The target is a thioesterase domain-containing protein from Actinomycetes, possibly just one domain of it: MTDTDHNFLTTIGAPLPQADDGHATLTMDADDRHLNDAGTVHGGLLATLVDTTMGAAILSVVDDETPATSQLTVTYLRPGKPGPLTVTATVRKRGDRLTICEAEVKQDGKSLVHALATFALKEN

The starting design is a 65-residue minibinder: GGFAEMVENLIDELKGDSDDPIKSALRESGAKQLLFLKEHASEYSKEDLEETAEMIFKIYKRALQ

Here is the predicted structure of the unmutated complex.
């Protein structure tokens, strides 16, 4: 109970993604605590949101396996500002050992981030 | 032939004439993903590698549109 209250997602105020059938979404309001020194949304926050959302998408289509990020590529397209962020992630390929997931962060109808990750699946 | 040559060809096919910084960044990201796969190719089967490389390419090609 108290230990889970200190995890990274709780600390940044990120909700759990909603995921089904290889698709996941997360919405979050960025506020002053999420900004870099230039007053735009911190790139590390955006990377965390896509990684978390992609993991949820993968978990929605696997059974007794845990995804581990092998490679994450985040392309920062536009700066983010305070306000609502919408993150979507979709599993694009499941191979024997390599799973590909794509994600995007949008704000005001514009893409802030495009992301692609390879995940290795580890059995529990 | 070979997977390394496939990766090089896919990277070349991502290149374009646009000076757009967003498209340039997406091309670089796609190339990095394909190069990472090439650098770790011995860890995976040929089928898994080729299917993954084709999917990476399709994703970035679409993102570049």
């Amino acid at each position: 109970m108290t230990d889970t209250d200190h995890n990274f997602l709780t600390t940044i105020g990120a909700p759990l993604p909603q995921a089904d059938d290889g698709h996941a979404t997360l919405t979050m309001d960025a506020d002053d605590r999420h900004l870099n020194d230039a007053g735009t949304v911190h790139g590390g926050l955006l990377a965390t949101l896509v990684d978390t959302t992609m993991g949820a998408a993968i978990l929605s289509v696997v059974d007794d396996e845990t995804p581990a990020t092998s490679q994450l590529t985040v392309t920062y397209l536009r700066p983010g500002k305070p306000g609502p962020l919408t993150v979507t992630a979709t599993v694009r390929k499941r191979g024997d050992r390599l799973t590909i997931c794509e994600a995007e962060v949008k704000q005001d109808g514009k893409s802030l981030v495009h992301a692609l990750a390879t995940f290795a699946l580890k059995e529990n | 032939g070979g997977f390394a040559e496939m990766v090089e060809n896919l990277i070349d096919e991502l290149k374009g004439d646009s000076d757009d910084p967003i498209k340039s960044a997406l091309r670089e990201s796609g190339a990095k993903q394909l190069l990472f796969l090439k650098e770790h190719a011995s860890e995976y089967s040929k089928e898994d590698l080729e299917e993954t490389a084709e999917m990476i390419f399709k994703i970035y090609k679409r993102a570049l549109q």

The site consists mostly of target strands and their adjoining loops. Binder helix 2 lies against the polar Q71, T73 and T75 and reaches L77. Helix 3 covers the nonpolar L98, I100 and L116, which are bordered by the charged R92, K93 and E102. Throughout, residues numbered 70 or above are the target's, and lower numbers are the binder's.

Every structure and binding verdict here is computed, not measured. Each variant is built on and compared with the incumbent, the best design so far.

We begin with L to M at position 37 and D to L at position 48. L37 grazes the target's L98, while D48 forms a salt bridge with K93 and hydrogen bonds to the backbone of R97 and L98. Predicted binding moves sharply downward. No reliable pose emerges, but leucine cannot make aspartate's polar bonds, a plausible cause.

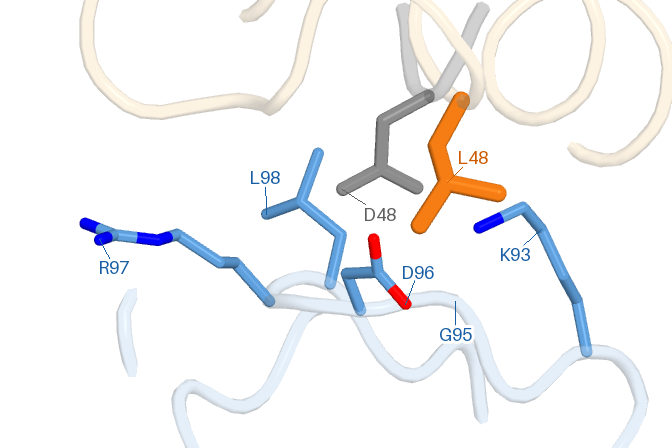
D to L at position 48, overlaid on the earlier pose near target K93, R97 and L98, with the old side chain gray, the new one orange and target residues blue. Each close-up shows one of several predicted models, with close polar atoms joined by dashes; some don't hold up in repeat predictions, and the text doesn't count them.

Next come S to A at position 29 and E to R at position 51. S29 hydrogen-bonds to the target's T75, and E51 rests against K93. The pair is likely a setback. A29 loses the hydrogen bond, and R51 puts a positive charge against K93, so either change could be responsible.

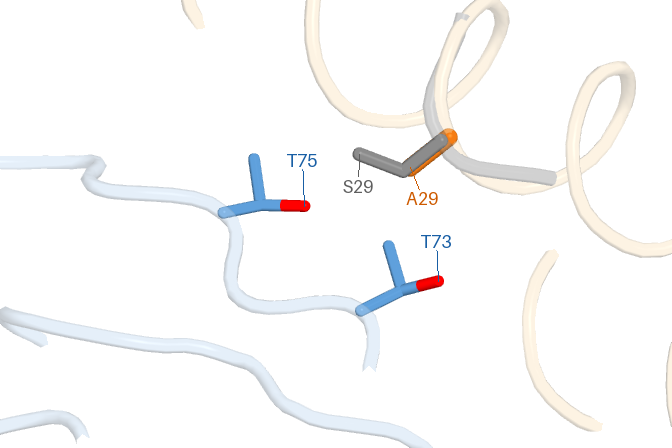
S to A at position 29, beside target T73 and T75.

Another variant alters the same contacts with T75 and K93, using S to N at position 29 and again E to R at position 51. When it is modeled, the complex is destabilized. N29 keeps the T75 bond, touches T73 and bonds to the V74 backbone, though binder L26 loses L77. Suspicion falls on the shared arginine, which is not tested alone.

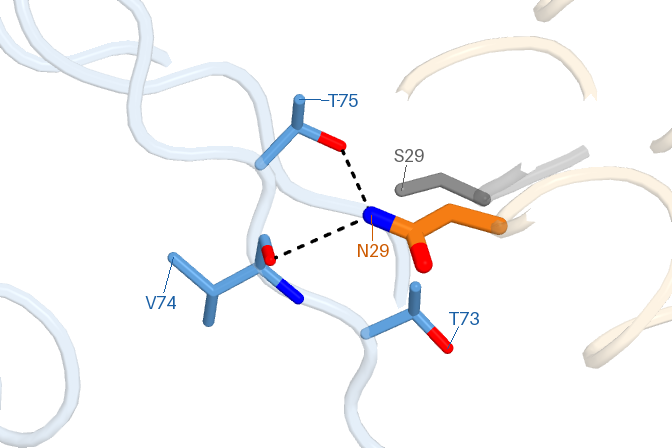
S to N at position 29, beside target T73, V74 and T75.

Now take S to R at position 29 and T to I at position 52. S29 bonds to T75, while T52 bonds to K93 and sits against L98 and I100. Predicted affinity falls steeply, with no dependable pose. Arginine's bulk or the loss of threonine's hydroxyl may be the trouble.

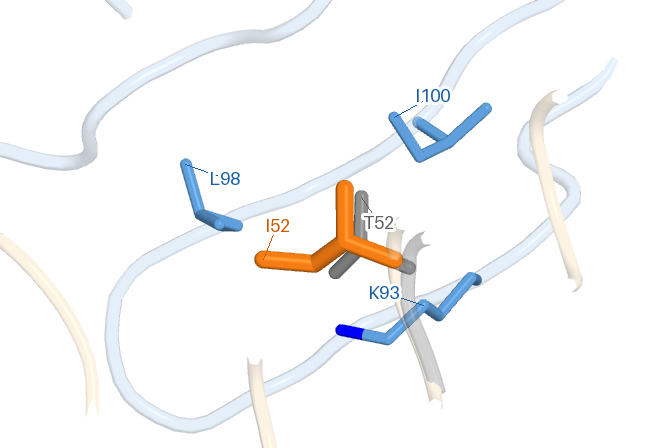
T to I at position 52, overlaid on the earlier pose near target K93, L98 and I100.

T to Q at position 52 comes with M to Q at position 55. Both original residues touch the target's K93, and M55 also meets R92. This variant is dropped, as it is predicted to bind far worse. Its placement is uncertain, but glutamine may be too long at 52 or too polar at 55.

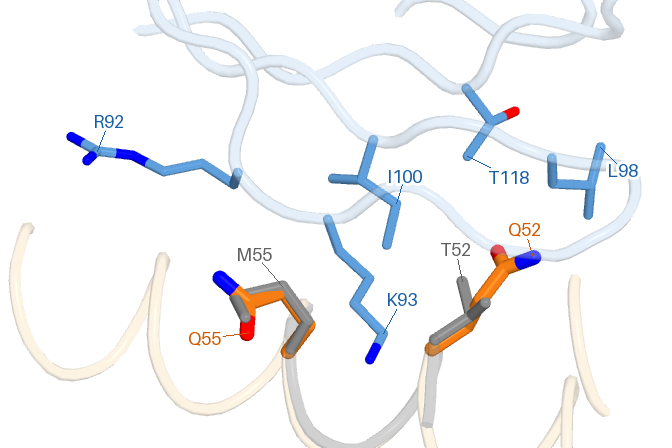
T to Q at position 52 and M to Q at position 55, near target R92, K93, L98 and I100.

Further along helix 3 are Y to L at position 60 and R to K at position 62. Y60 lies against the target's H114 and L116, and R62 pairs with E102 despite the like-charged R92 nearby. The predicted effect is detrimental. L60 only brushes L116, K62 has no stable partner, and binder S29 switches from T75 to T73. Both replacements may lack the necessary reach.

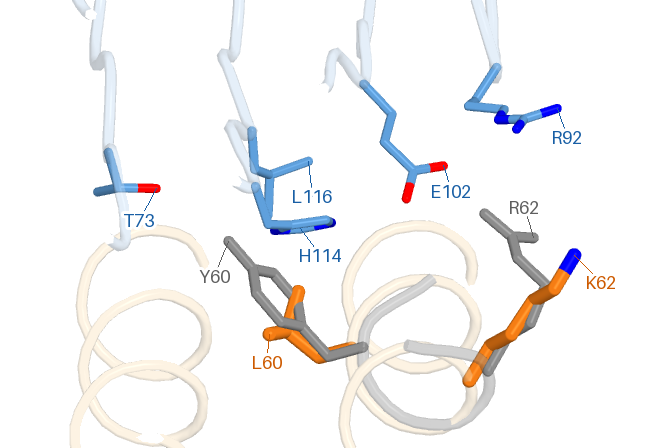
Y to L at position 60 and R to K at position 62, near target R92, E102, H114 and L116.

On helix 2, consider Q to H at position 33 and F to H at position 36. Q33 hydrogen-bonds to the target's T73 and the L116 backbone, and F36 leans on Q71. Predicted binding moves upward, and both changes enter the incumbent. H33 bonds to T73 and T118 while fitting against Q71, L116 and A117, and H36 adds a hydrogen bond to Q71. Rings that both pack and hydrogen-bond seem to suit this polar surface.

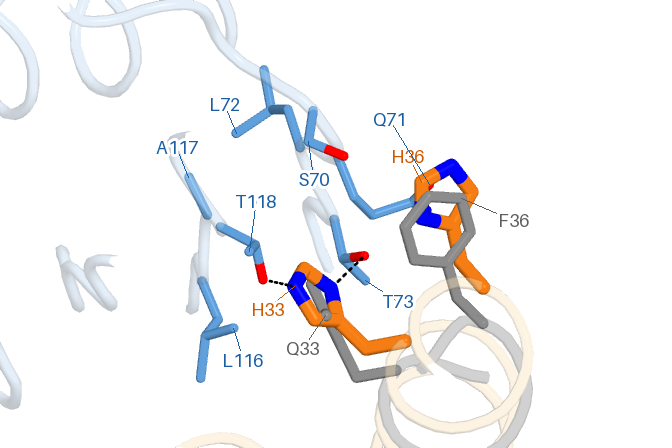
Q to H at position 33 and F to H at position 36, near target Q71, T73, L116 and T118.

The following variant combines I to M at position 22, which touches L77, with H to Q at position 33, which bonds to T73 and T118. This is likely a step backward. M22 additionally reaches R78, but Q33 gives up A117 and T118. That supports a role for H33, although methionine could share the blame.

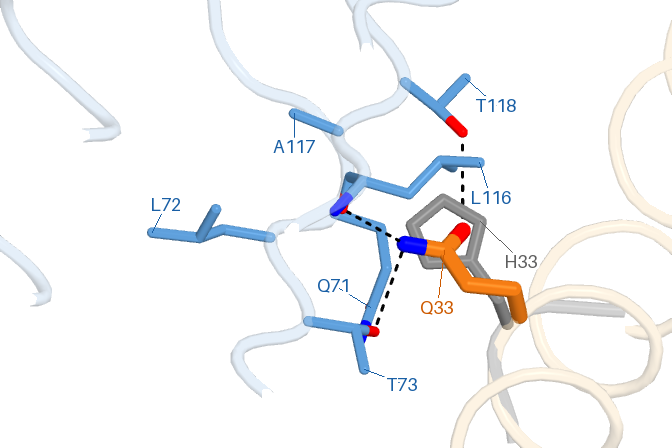
H to Q at position 33, near target Q71, T73, L116, A117 and T118.

Next are E to A at position 51, now barely reaching K93, and Y to F at position 60, against H114 and L116. The modeled complex is less stable. F60 keeps both neighbors and A51 touches K93, so the contacts do not explain the loss.

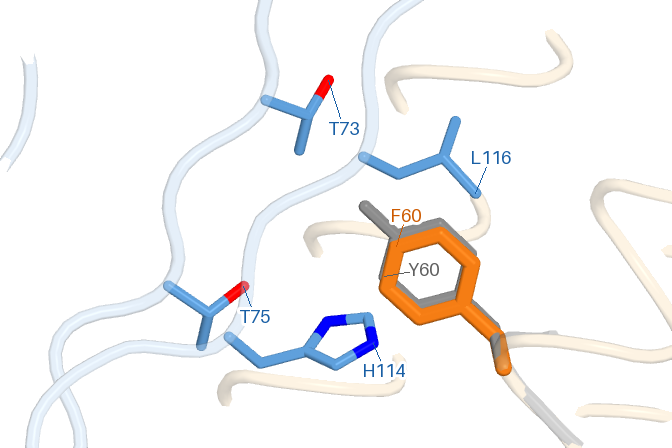
Y to F at position 60, beside target H114 and L116.

T to S at position 52 is paired with I to V at position 59. T52 bonds to K93 and touches L98 and I100, while I59 meets R92, E102 and L116. Predicted affinity rises, and this variant becomes the incumbent. S52 retains the K93 bond and I100, V59 retains E102 and L116, and binder I56 gains L116. Trimming a carbon from each may let the helix settle better, though their contributions cannot be separated.

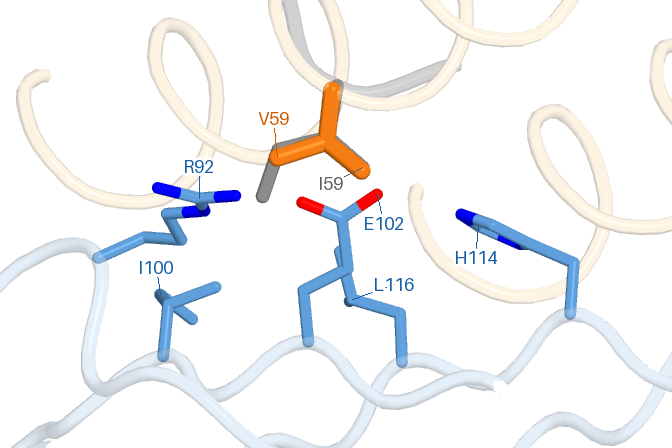
I to V at position 59, near target R92, E102 and L116.

Now consider G to S at position 1, which has no lasting target contact, and S to D at position 29, which bonds to T75. The prediction is no real gain or loss, so the incumbent stays. S1 remains unengaged, while D29 keeps the bond and touches T73. A short hydrogen-bonding substitute appears tolerable here.

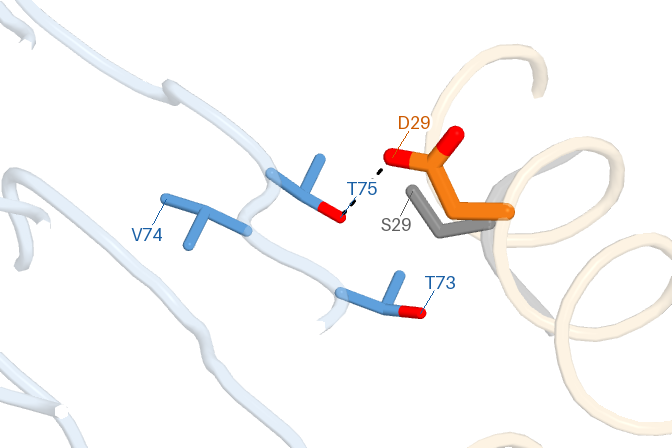
S to D at position 29, beside target T73, V74 and T75.

S to D at position 52 and R to Q at position 62 alter partners of the target's K93 and E102, respectively. The computed effect is strongly detrimental. D52 gains a salt bridge to K93, but Q62 loses E102, binder H33 loses its T118 bond, and D48 loses its R97 bond. One new ion pair apparently cannot repay these losses.

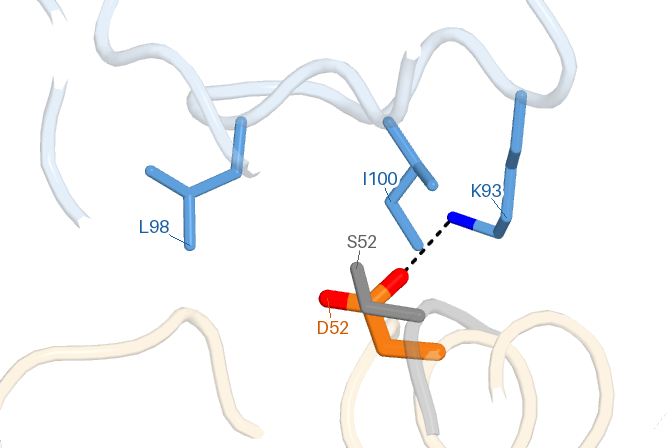
S to D at position 52, near target K93, L98 and I100.

Another variant makes L to Y at position 26 and R to W at position 62. L26 nestles against T75, L77 and H114, and R62 pairs with E102. Predicted binding heads far downward. Y26 keeps the same neighbors while W62 holds none, which points to the lost salt bridge without clearing the bulkier tyrosine.

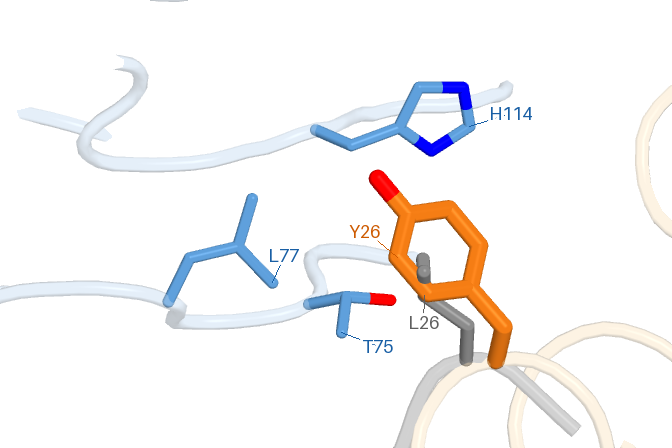
L to Y at position 26, near target T75, L77 and H114.

D to G at position 48 comes with R to Q at position 62. The old residues form salt bridges with K93 and E102, respectively. This is likely a major setback. Both bridges vanish, as do the bonds from position 48 to the target's backbone, and binder S52 loses K93 and I100. Helix 3 has plausibly lost an anchor at each end.

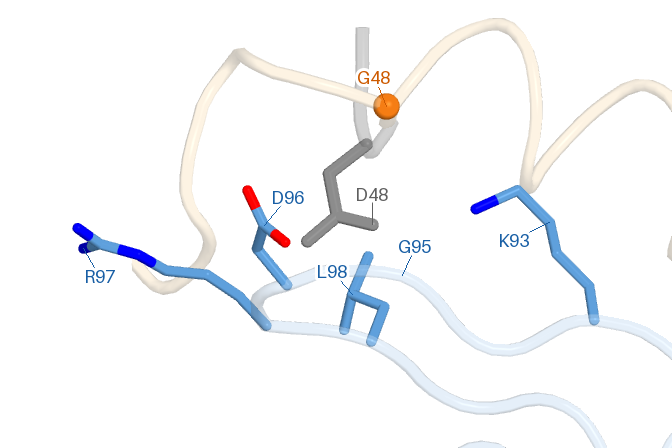
D to G at position 48, near target K93, G95, R97 and L98.

Next come L to K at position 26 and I to A at position 56. L26 covers T75, L77 and H114, and I56 covers I100 and L116. In the model, the complex is greatly destabilized. K26 keeps only L77, A56 scarcely reaches L116, and binder D48 and S52 lose their bonds to K93. Nonpolar packing may help hold those polar contacts in place.

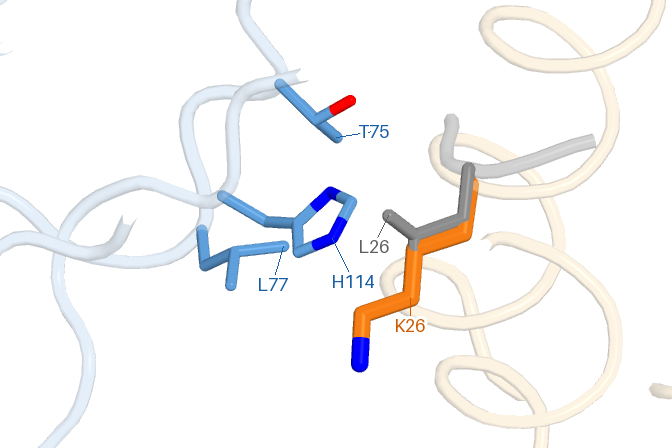
L to K at position 26, near target T75, L77 and H114.

A to G at position 25 and E to L at position 51 change residues that only graze T75 and K93, respectively. Predicted affinity drops sharply. The contacts are just as faint afterward and offer no explanation, though glycine may weaken helix 2.

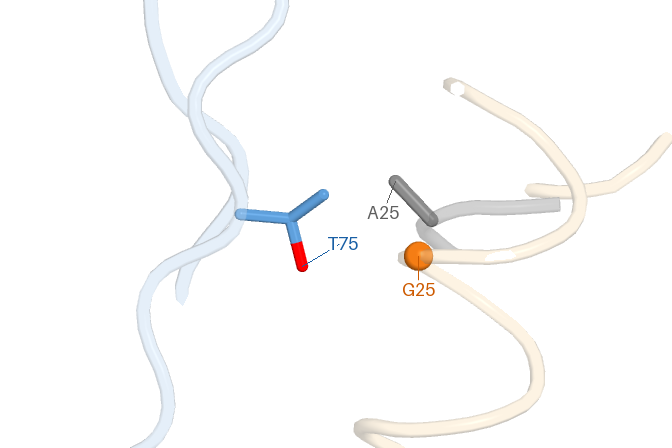
A to G at position 25, beside target T75.

D to L at position 48 returns, with L to Y at position 49. D48 holds K93 and the backbone of R97 and L98, while L49 brushes L98. The variant is discarded, with far weaker binding expected. There is no trustworthy pose to inspect, but the result matches the other variants lacking D48.

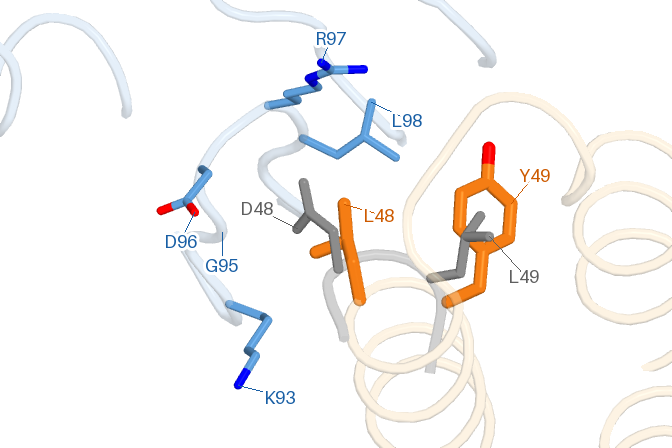
D to L at position 48 and L to Y at position 49, near target K93, R97 and L98.

L to M at position 26 is joined by S to Q at position 29. L26 touches T75, L77 and H114, and S29 bonds to T75. The predicted effect is unfavorable. M26 loses L77, and Q29 touches T73 without the T75 bond. Binder I22 picks up L77 and both histidines gain bonds to the target's backbone, apparently without making up the difference.

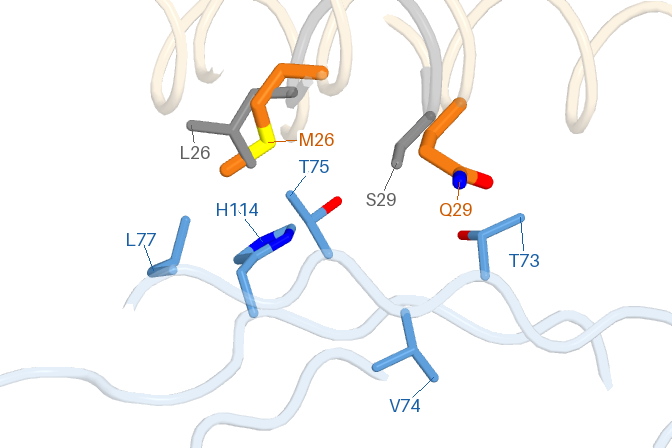
L to M at position 26 and S to Q at position 29, near target T73, T75, L77 and H114.

The best design carries Q to H at position 33, F to H at position 36, T to S at position 52 and I to V at position 59. It has a confidently modeled interface and is predicted to bind far better than the start: GGFAEMVENLIDELKGDSDDPIKSALRESGAKHLLHLKEHASEYSKEDLEESAEMIFKVYKRALQ

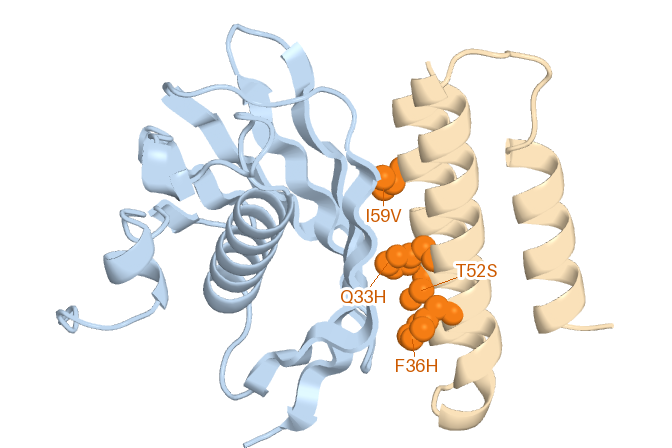
The whole final complex, with the target pale blue, the binder pale orange and side chains that differ from the start as orange spheres.

On helix 2, the predictions favor histidines at 33 and 36, hydrogen-bonding to the target's Q71, T73 and T118. They also favor leucine at 26 and a short partner for T75 at 29, either serine or aspartate. On helix 3, they favor M55, I56, V59 and Y60 over the patch around the target's I100 and L116, with a small hydroxyl side chain at 52 for K93. Flanking these, D48 engages K93 and the nearby backbone, and R62 reaches E102.

The predictions disfavor removing either salt bridge, cutting away packing at 26 and 56, or placing long side chains at 29 or 52. Variants replacing A25, E51 or Y60 also fare worse, sometimes for no visible reason. Because every change comes paired with another, each single-position preference remains an inference.